The target is an ArsR family transcriptional regulator from Legionella.

Target sequence: MLTQDQIITLSDTLHLMGEANRLKLLITCLQGPKSVSELAEQLHLSVPLTSHHLSLLRSARLLVARREGKHIYYSIFDTHVRCILEDMLKHFTEETEN

Starting minibinder sequence: SEESEEEAKEVLEEILEKLREYRREGRNMSDKELKEVAREAAKVSGNAFYFWAAYELARRYPEGGLEILIQLLEAYLERS

Structure prediction before any mutation:
Amino acid sequence: MLTQDQIITLSDTLHLMGEANRLKLLITCLQGPKSVSELAEQLHLSVPLTSHHLSLLRSARLLVARREGKHIYYSIFDTHVRCILEDMLKHFTEETEN
Amino acid sequence: SEESEEEAKEVLEEILEKLREYRREGRNMSDKELKEVAREAAKVSGNAFYFWAAYELARRYPEGGLEILIQLLEAYLERS
């Protein structure tokens, strides 16, 4: 049984993940580590807006940032986050079931 | 629109009341039933990710999925 505080935190995290741009960032990061400029380019967003979304996802422990030289790369926080994302995405594709 | 959001909220509250009735009855929900509830909530709310994530967590939760769906739907409605 989850505590009330845990449920609230979980619900907040799920709301944050469900915004279209943030969800697309998470999906793109499933492919492997990505820099801010790569993500901004792929999503057709400005770098500042992309960085803002990444900051929110990092704070929620959905992404982790790693500096390599002058660039910062983002990846999925851990295997648990990855597995949940992959399983949830299967349901979106089930809409095409015959 | 605010009218669309109010209609969605009303449907979500009806779903929540149905789930609470199941809980009061001690009803076990199958994986299929949990999934159908999540599908309906996802469609109505427009937040498909939230409710598919809720389903995946509910089916993994040791004490059964009915309670986790109730709790996450309650939290959703309190924030919307």

Every structure and effect reported here is computed by prediction rather than measured.

## Trial 1: Arg60Glu

Arg60, on binder helix 3, forms a salt bridge with target Asp87. Replacing it with glutamate reduces predicted binding. Glu60 has no steady contact, probably because the two acids repel, and the bridge from binder Lys35 to target Glu94 also disappears.

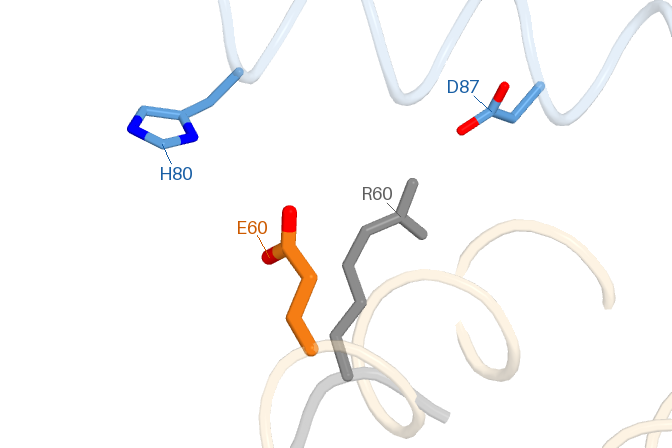
Arg60Glu near target His80 and Asp87, with the old side chain gray, the new one orange and target residues blue. Here and below, any dashes link polar atoms that lie close in one sampled model; only those that persist from model to model count as bonds in the text.

## Trial 2: Tyr50Thr + Trp52Thr + Glu56Tyr

On helix 3, Tyr50 contacts target Ser11, Leu14 and His15, Trp52 covers target His91 and Phe92, and Glu56 meets target Asp87 and His91. The predicted loss is large. The binder cannot be placed reliably, plausibly because two aromatic rings are removed, although no edit is isolated.

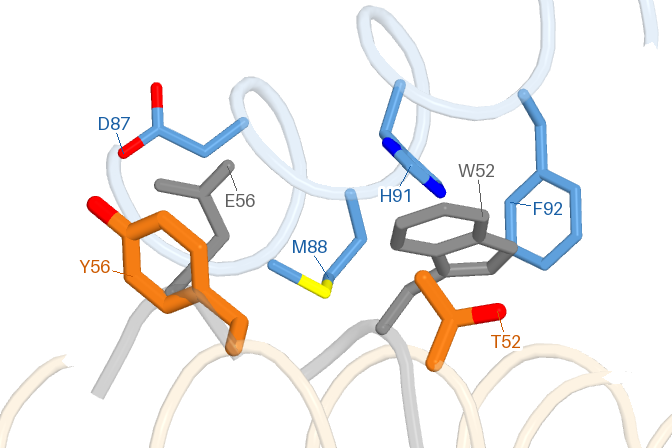
Trp52Thr + Glu56Tyr near target Asp87, Met88, His91 and Phe92.

## Trial 3: Leu57Ala

Leu57 on helix 3 rests against target Leu10. Shortening it gives a predicted loss. Alanine makes no lasting contact and is likely too small to reach this nonpolar surface.

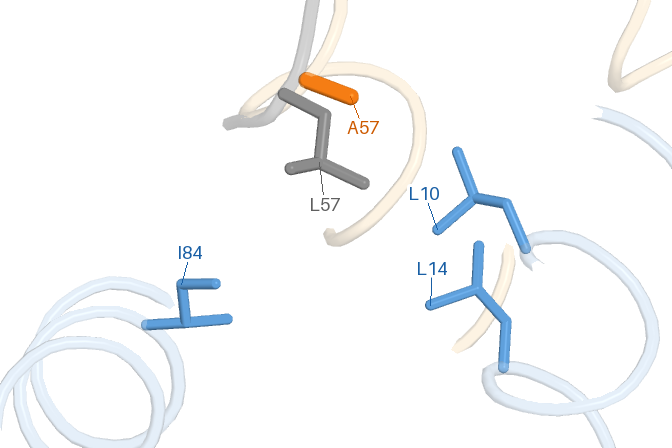
Leu57Ala beside target Leu10, Leu14 and Ile84.

## Trial 4: Lys35Ile

Lys35 on helix 2 pairs with target Glu94. With isoleucine, predicted binding is essentially unchanged. That bridge goes, while binder Glu56 and Leu57 reach target Ile84 and binder Arg59 pairs with target Asp87, so the bridge seems dispensable or compensated.

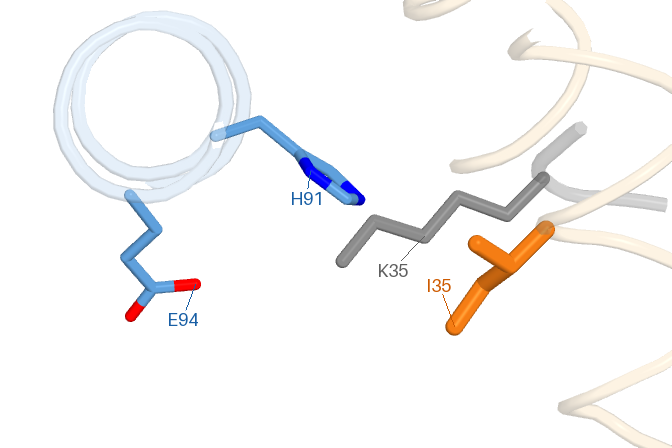
Lys35Ile near target His91 and Glu94.

## Trial 5: Tyr76His

Tyr76 on helix 4 lies against target His15. The swap has little predicted effect. Histidine keeps the contact and adds a hydrogen bond to the same residue, suggesting that either ring serves.

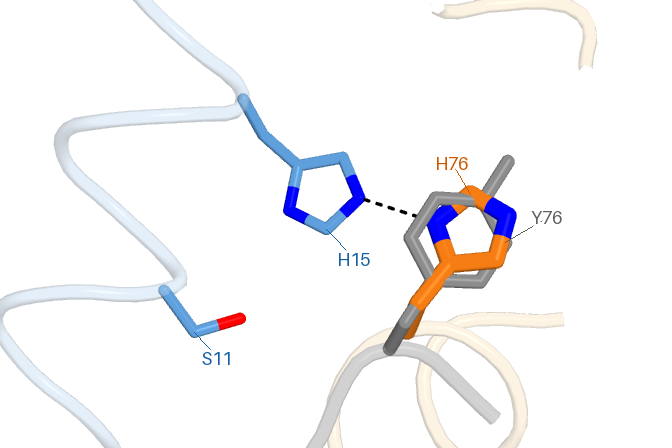
Tyr76His beside target Ser11 and His15.

## Trial 6: Tyr50Phe

Tyr50 hydrogen-bonds to target Ser11 and lies against Ser11, Leu14 and His15. Removing its hydroxyl reduces predicted binding. Phenylalanine retains target Leu14 and His15 but loses Ser11, which suggests that the polar tip contributes beyond the ring's packing.

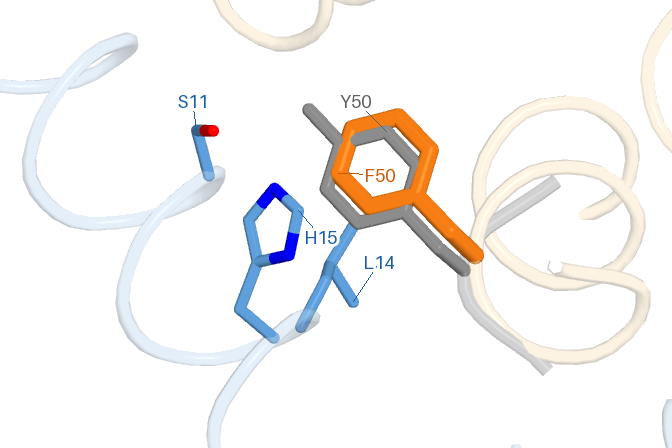
Tyr50Phe with target Ser11, Leu14 and His15.

## Trial 7: Trp52Met

Trp52 sits against target His91 and Phe92. Methionine improves predicted binding, and the edit enters the parent sequence. Met52 contacts target Met88 and His91, perhaps because a flexible chain fits better than a bulky ring. Binder Arg59 gains a bridge to target Asp87, and binder Arg60 reaches target Ile84, while binder Lys35 and Phe49 lose target Glu94 and Leu85, respectively.

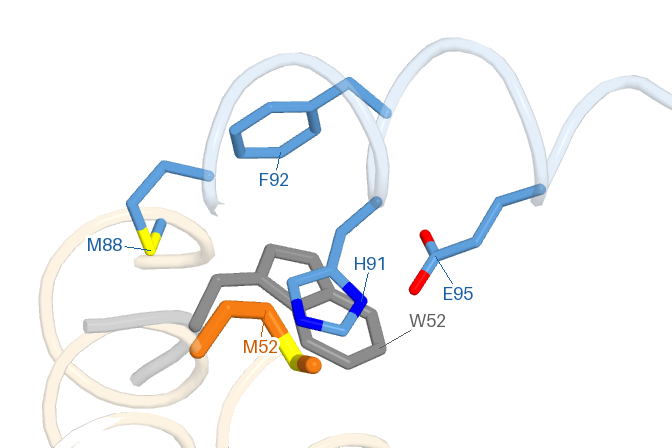
Trp52Met among target Met88, His91, Phe92 and Glu95.

## Trial 8: Arg60Asp

Arg60 now touches target Ile84 as well as bridging to Asp87. Aspartate causes a large predicted loss. Both contacts vanish, as do binder Arg59's bridge and binder Leu57's contact with target Leu14, although binder Tyr61 gains target Met1 and Leu2. As with glutamate, charge repulsion is the likely cause.

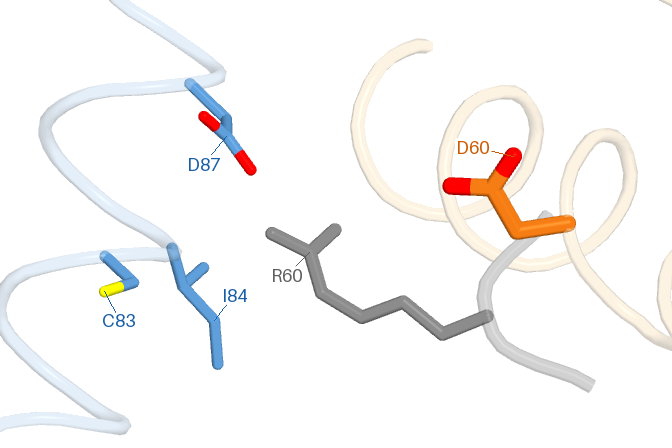
Arg60Asp near target Cys83, Ile84 and Asp87.

## Trial 9: Glu56Lys

Glu56 hydrogen-bonds to target His91 but lies against the like-charged target Asp87. Reversing its charge reduces predicted binding. Lys56 bridges to Asp87 and touches target Met88, yet loses His91, while binder Arg59 loses its own bridge. The new pair apparently fails to repay the displaced contacts.

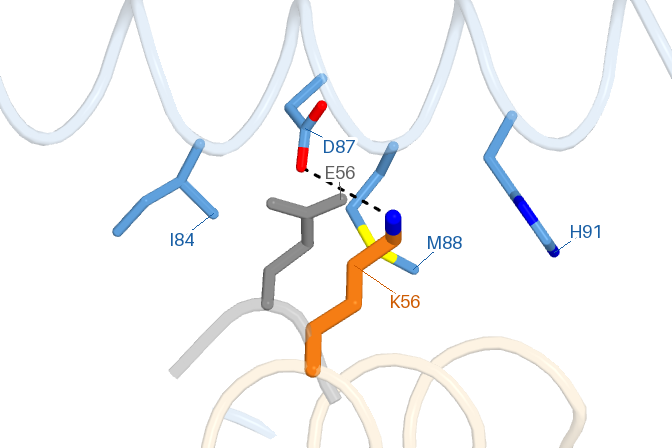
Glu56Lys with target Ile84, Asp87, Met88 and His91.

## Trial 10: Ile68Leu

Ile68 on helix 4 has no steady target contact. Leucine brings a predicted gain and joins the parent sequence. It only grazes target Leu2, Ile7 and Leu10. Its shape or greater helix preference may help, but such faint contacts explain little.

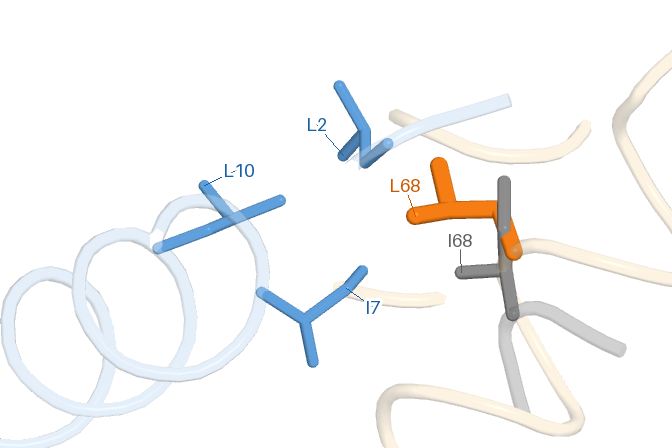
Ile68Leu near target Leu2, Ile7 and Leu10.

## Trial 11: Glu3Leu

Glu3 on helix 1 lies away from the target. Predicted binding stays about level with leucine. The new residue also makes no target contact, which probably explains the tolerance.

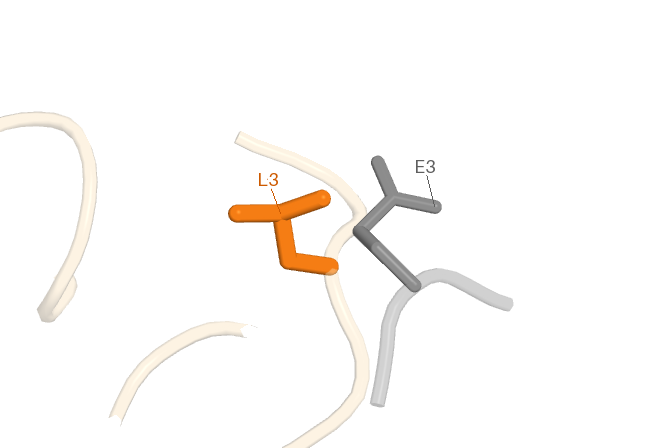
Glu3Leu, with no target residue close enough to draw.

## Trial 12: Glu56Lys with Leu68 present

In the current parent sequence, Glu56 contacts target Asp87, Met88 and His91. Lysine again gives a predicted loss. It touches Asp87 and Met88 without a salt bridge, and both it and binder Tyr55 lose His91, while binder Met52 loses Met88. Weaker contact around target His91 may underlie both lysine results.

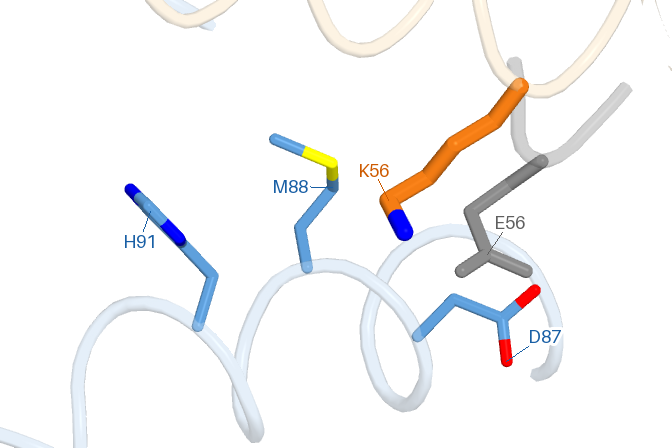
Glu56Lys beside target Asp87, Met88 and His91.

## Trial 13: Ala48Leu + Phe49Met + Leu57Tyr

Along helix 3, Ala48 touches target Phe92, Phe49 meets target Met17, Gly18, Leu23 and Met88, and Leu57 meets target Leu10, Leu14 and Ile84. Together the edits leave predicted binding about the same. Leu48 and Tyr57 keep those partners, while Met49 trades target Met17 for Phe92. Nonpolar coverage seems broadly preserved, although opposing effects could cancel.

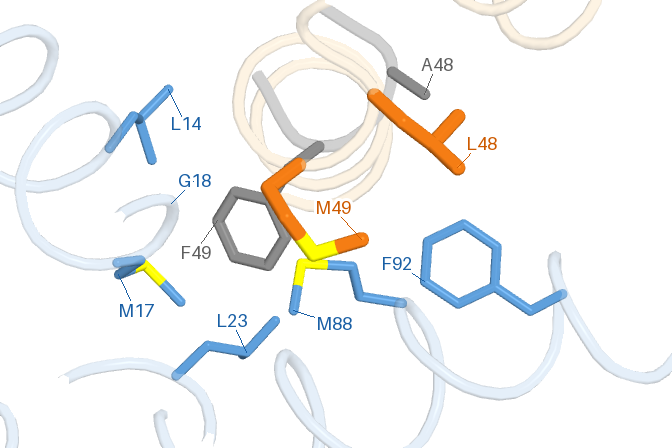
Ala48Leu + Phe49Met near target Met17, Gly18, Leu23, Met88 and Phe92.

## Trial 14: Met52Gly + Leu57Ile + Leu72Thr

Met52 contacts target Met88 and His91, and Leu57 contacts target Leu10, Leu14 and Ile84. Leu72 on helix 4 covers target Leu10, Ser11 and Leu14. Predicted binding falls sharply, and no dependable bound arrangement emerges. Lost nonpolar bulk and weaker helices are plausible causes, but the edits cannot be separated.

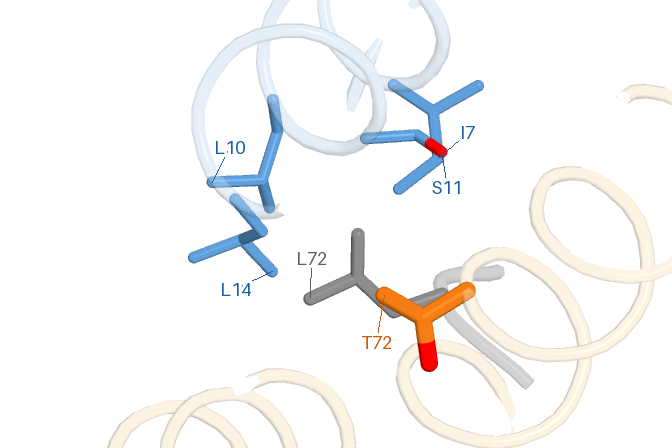
Leu72Thr near target Ile7, Leu10, Ser11 and Leu14.

## Trial 15: Tyr50Trp + Arg60Ser + Leu72Val

Tyr50 hydrogen-bonds to target Ser11, Arg60 pairs with target Asp87, and Leu72 rests on target Leu10, Ser11 and Leu14. The result is a large predicted loss, with the binder's placement uncertain. Removing the tyrosine hydroxyl, the positive charge and leucine's reach probably weakens several anchors at once.

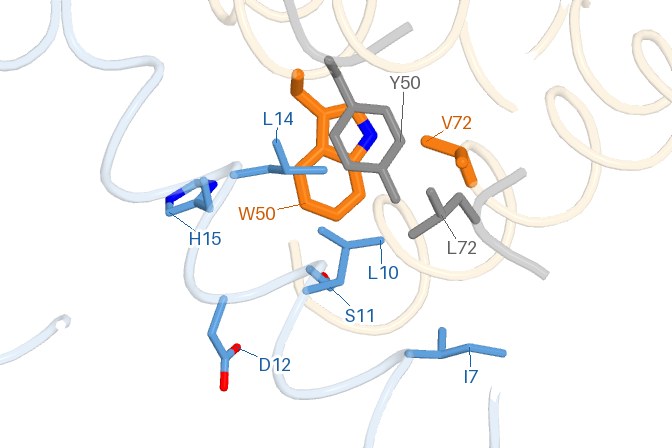
Tyr50Trp + Leu72Val near target Leu10, Ser11, Leu14 and His15.

## Trial 16: Arg39Met

Arg39 on helix 2 only brushes target Glu95 and Asn98. The edit is roughly neutral for predicted binding. Methionine holds no steady contact, suggesting that this peripheral charge contributes little.

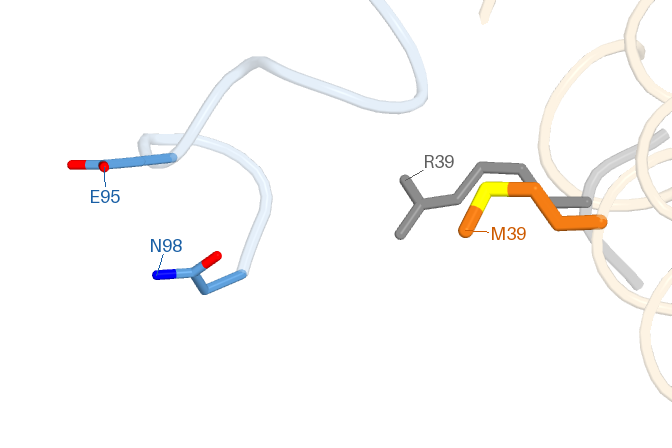
Arg39Met near target Glu95 and Asn98.

## Trial 17: Arg39Lys + Ala48Glu + Arg60Lys

Arg39 skims target Glu95 and Asn98, Ala48 touches target Phe92, and Arg60 engages target Ile84 and Asp87. Predicted binding is improved, and all three edits enter the parent sequence. Lys39 has no steady contact, Glu48 rests on Phe92, and Lys60 keeps the Asp87 bridge without touching Ile84. Binder Glu56 loses target Met88 and its hydrogen bond to target His91, so that bond appears nonessential. The contacts do not explain the gain, and no single edit can be credited.

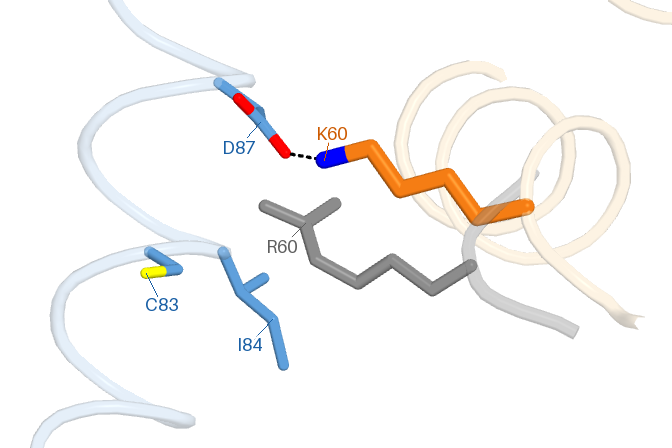
Arg60Lys beside target Cys83, Ile84 and Asp87.

## Trial 18: Leu57Met

Leu57 lies against target Leu10, Leu14 and Ile84. Methionine yields no clear predicted gain or loss. It keeps both leucines but loses Ile84, while binder Glu67 and Gln71 gain target Met1 and Leu2, respectively. A similarly sized nonpolar chain appears sufficient.

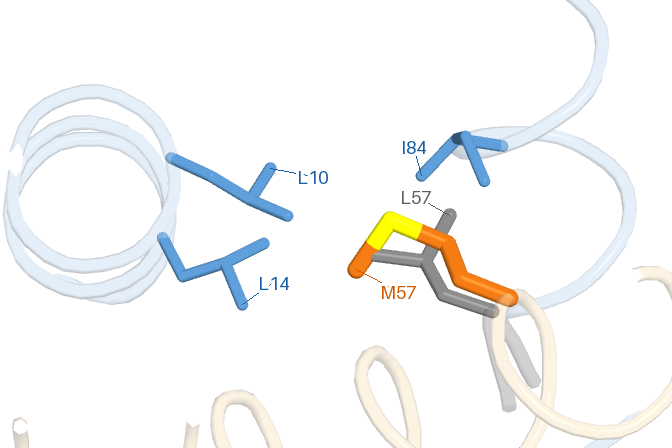
Leu57Met with target Leu10, Leu14 and Ile84.

## Final design and target preferences

The best design carries Arg39Lys + Ala48Glu + Trp52Met + Arg60Lys + Ile68Leu. It shows a large predicted gain over the start, and its interface is modelled confidently.

Final sequence: SEESEEEAKEVLEEILEKLREYRREGRNMSDKELKEVAKEAAKVSGNEFYFMAAYELARKYPEGGLELLIQLLEAYLERS

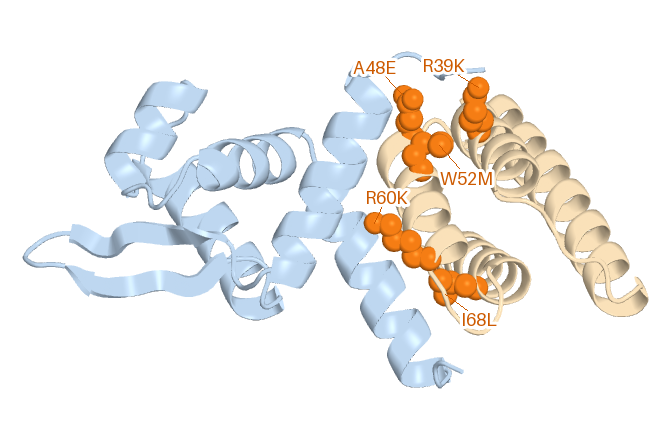
The final complex, with the target pale blue, the binder pale orange and side chains that differ from the start as orange spheres.

The predictions favor a nonpolar core on binder helices 3 and 4, where Phe49, Ala53, Leu57 and Leu72 cover target Leu10, Leu14, Met17, Leu23, Ile84 and Met88. Binder position 57 accepts leucine or methionine, but alanine appears too short. Methionine is preferred to tryptophan at 52, beside target His91, and leucine to isoleucine at 68.

The favored polar anchors are tyrosine at 50, hydrogen-bonded to target Ser11, and a positive side chain at 60, paired with target Asp87. Positions 3, 35, 39 and 76 tolerate the replacements tried. The predictions disfavor an acid at 60, phenylalanine at 50, shrinking several interface residues together, and lysine at 56, despite the neighboring target acid.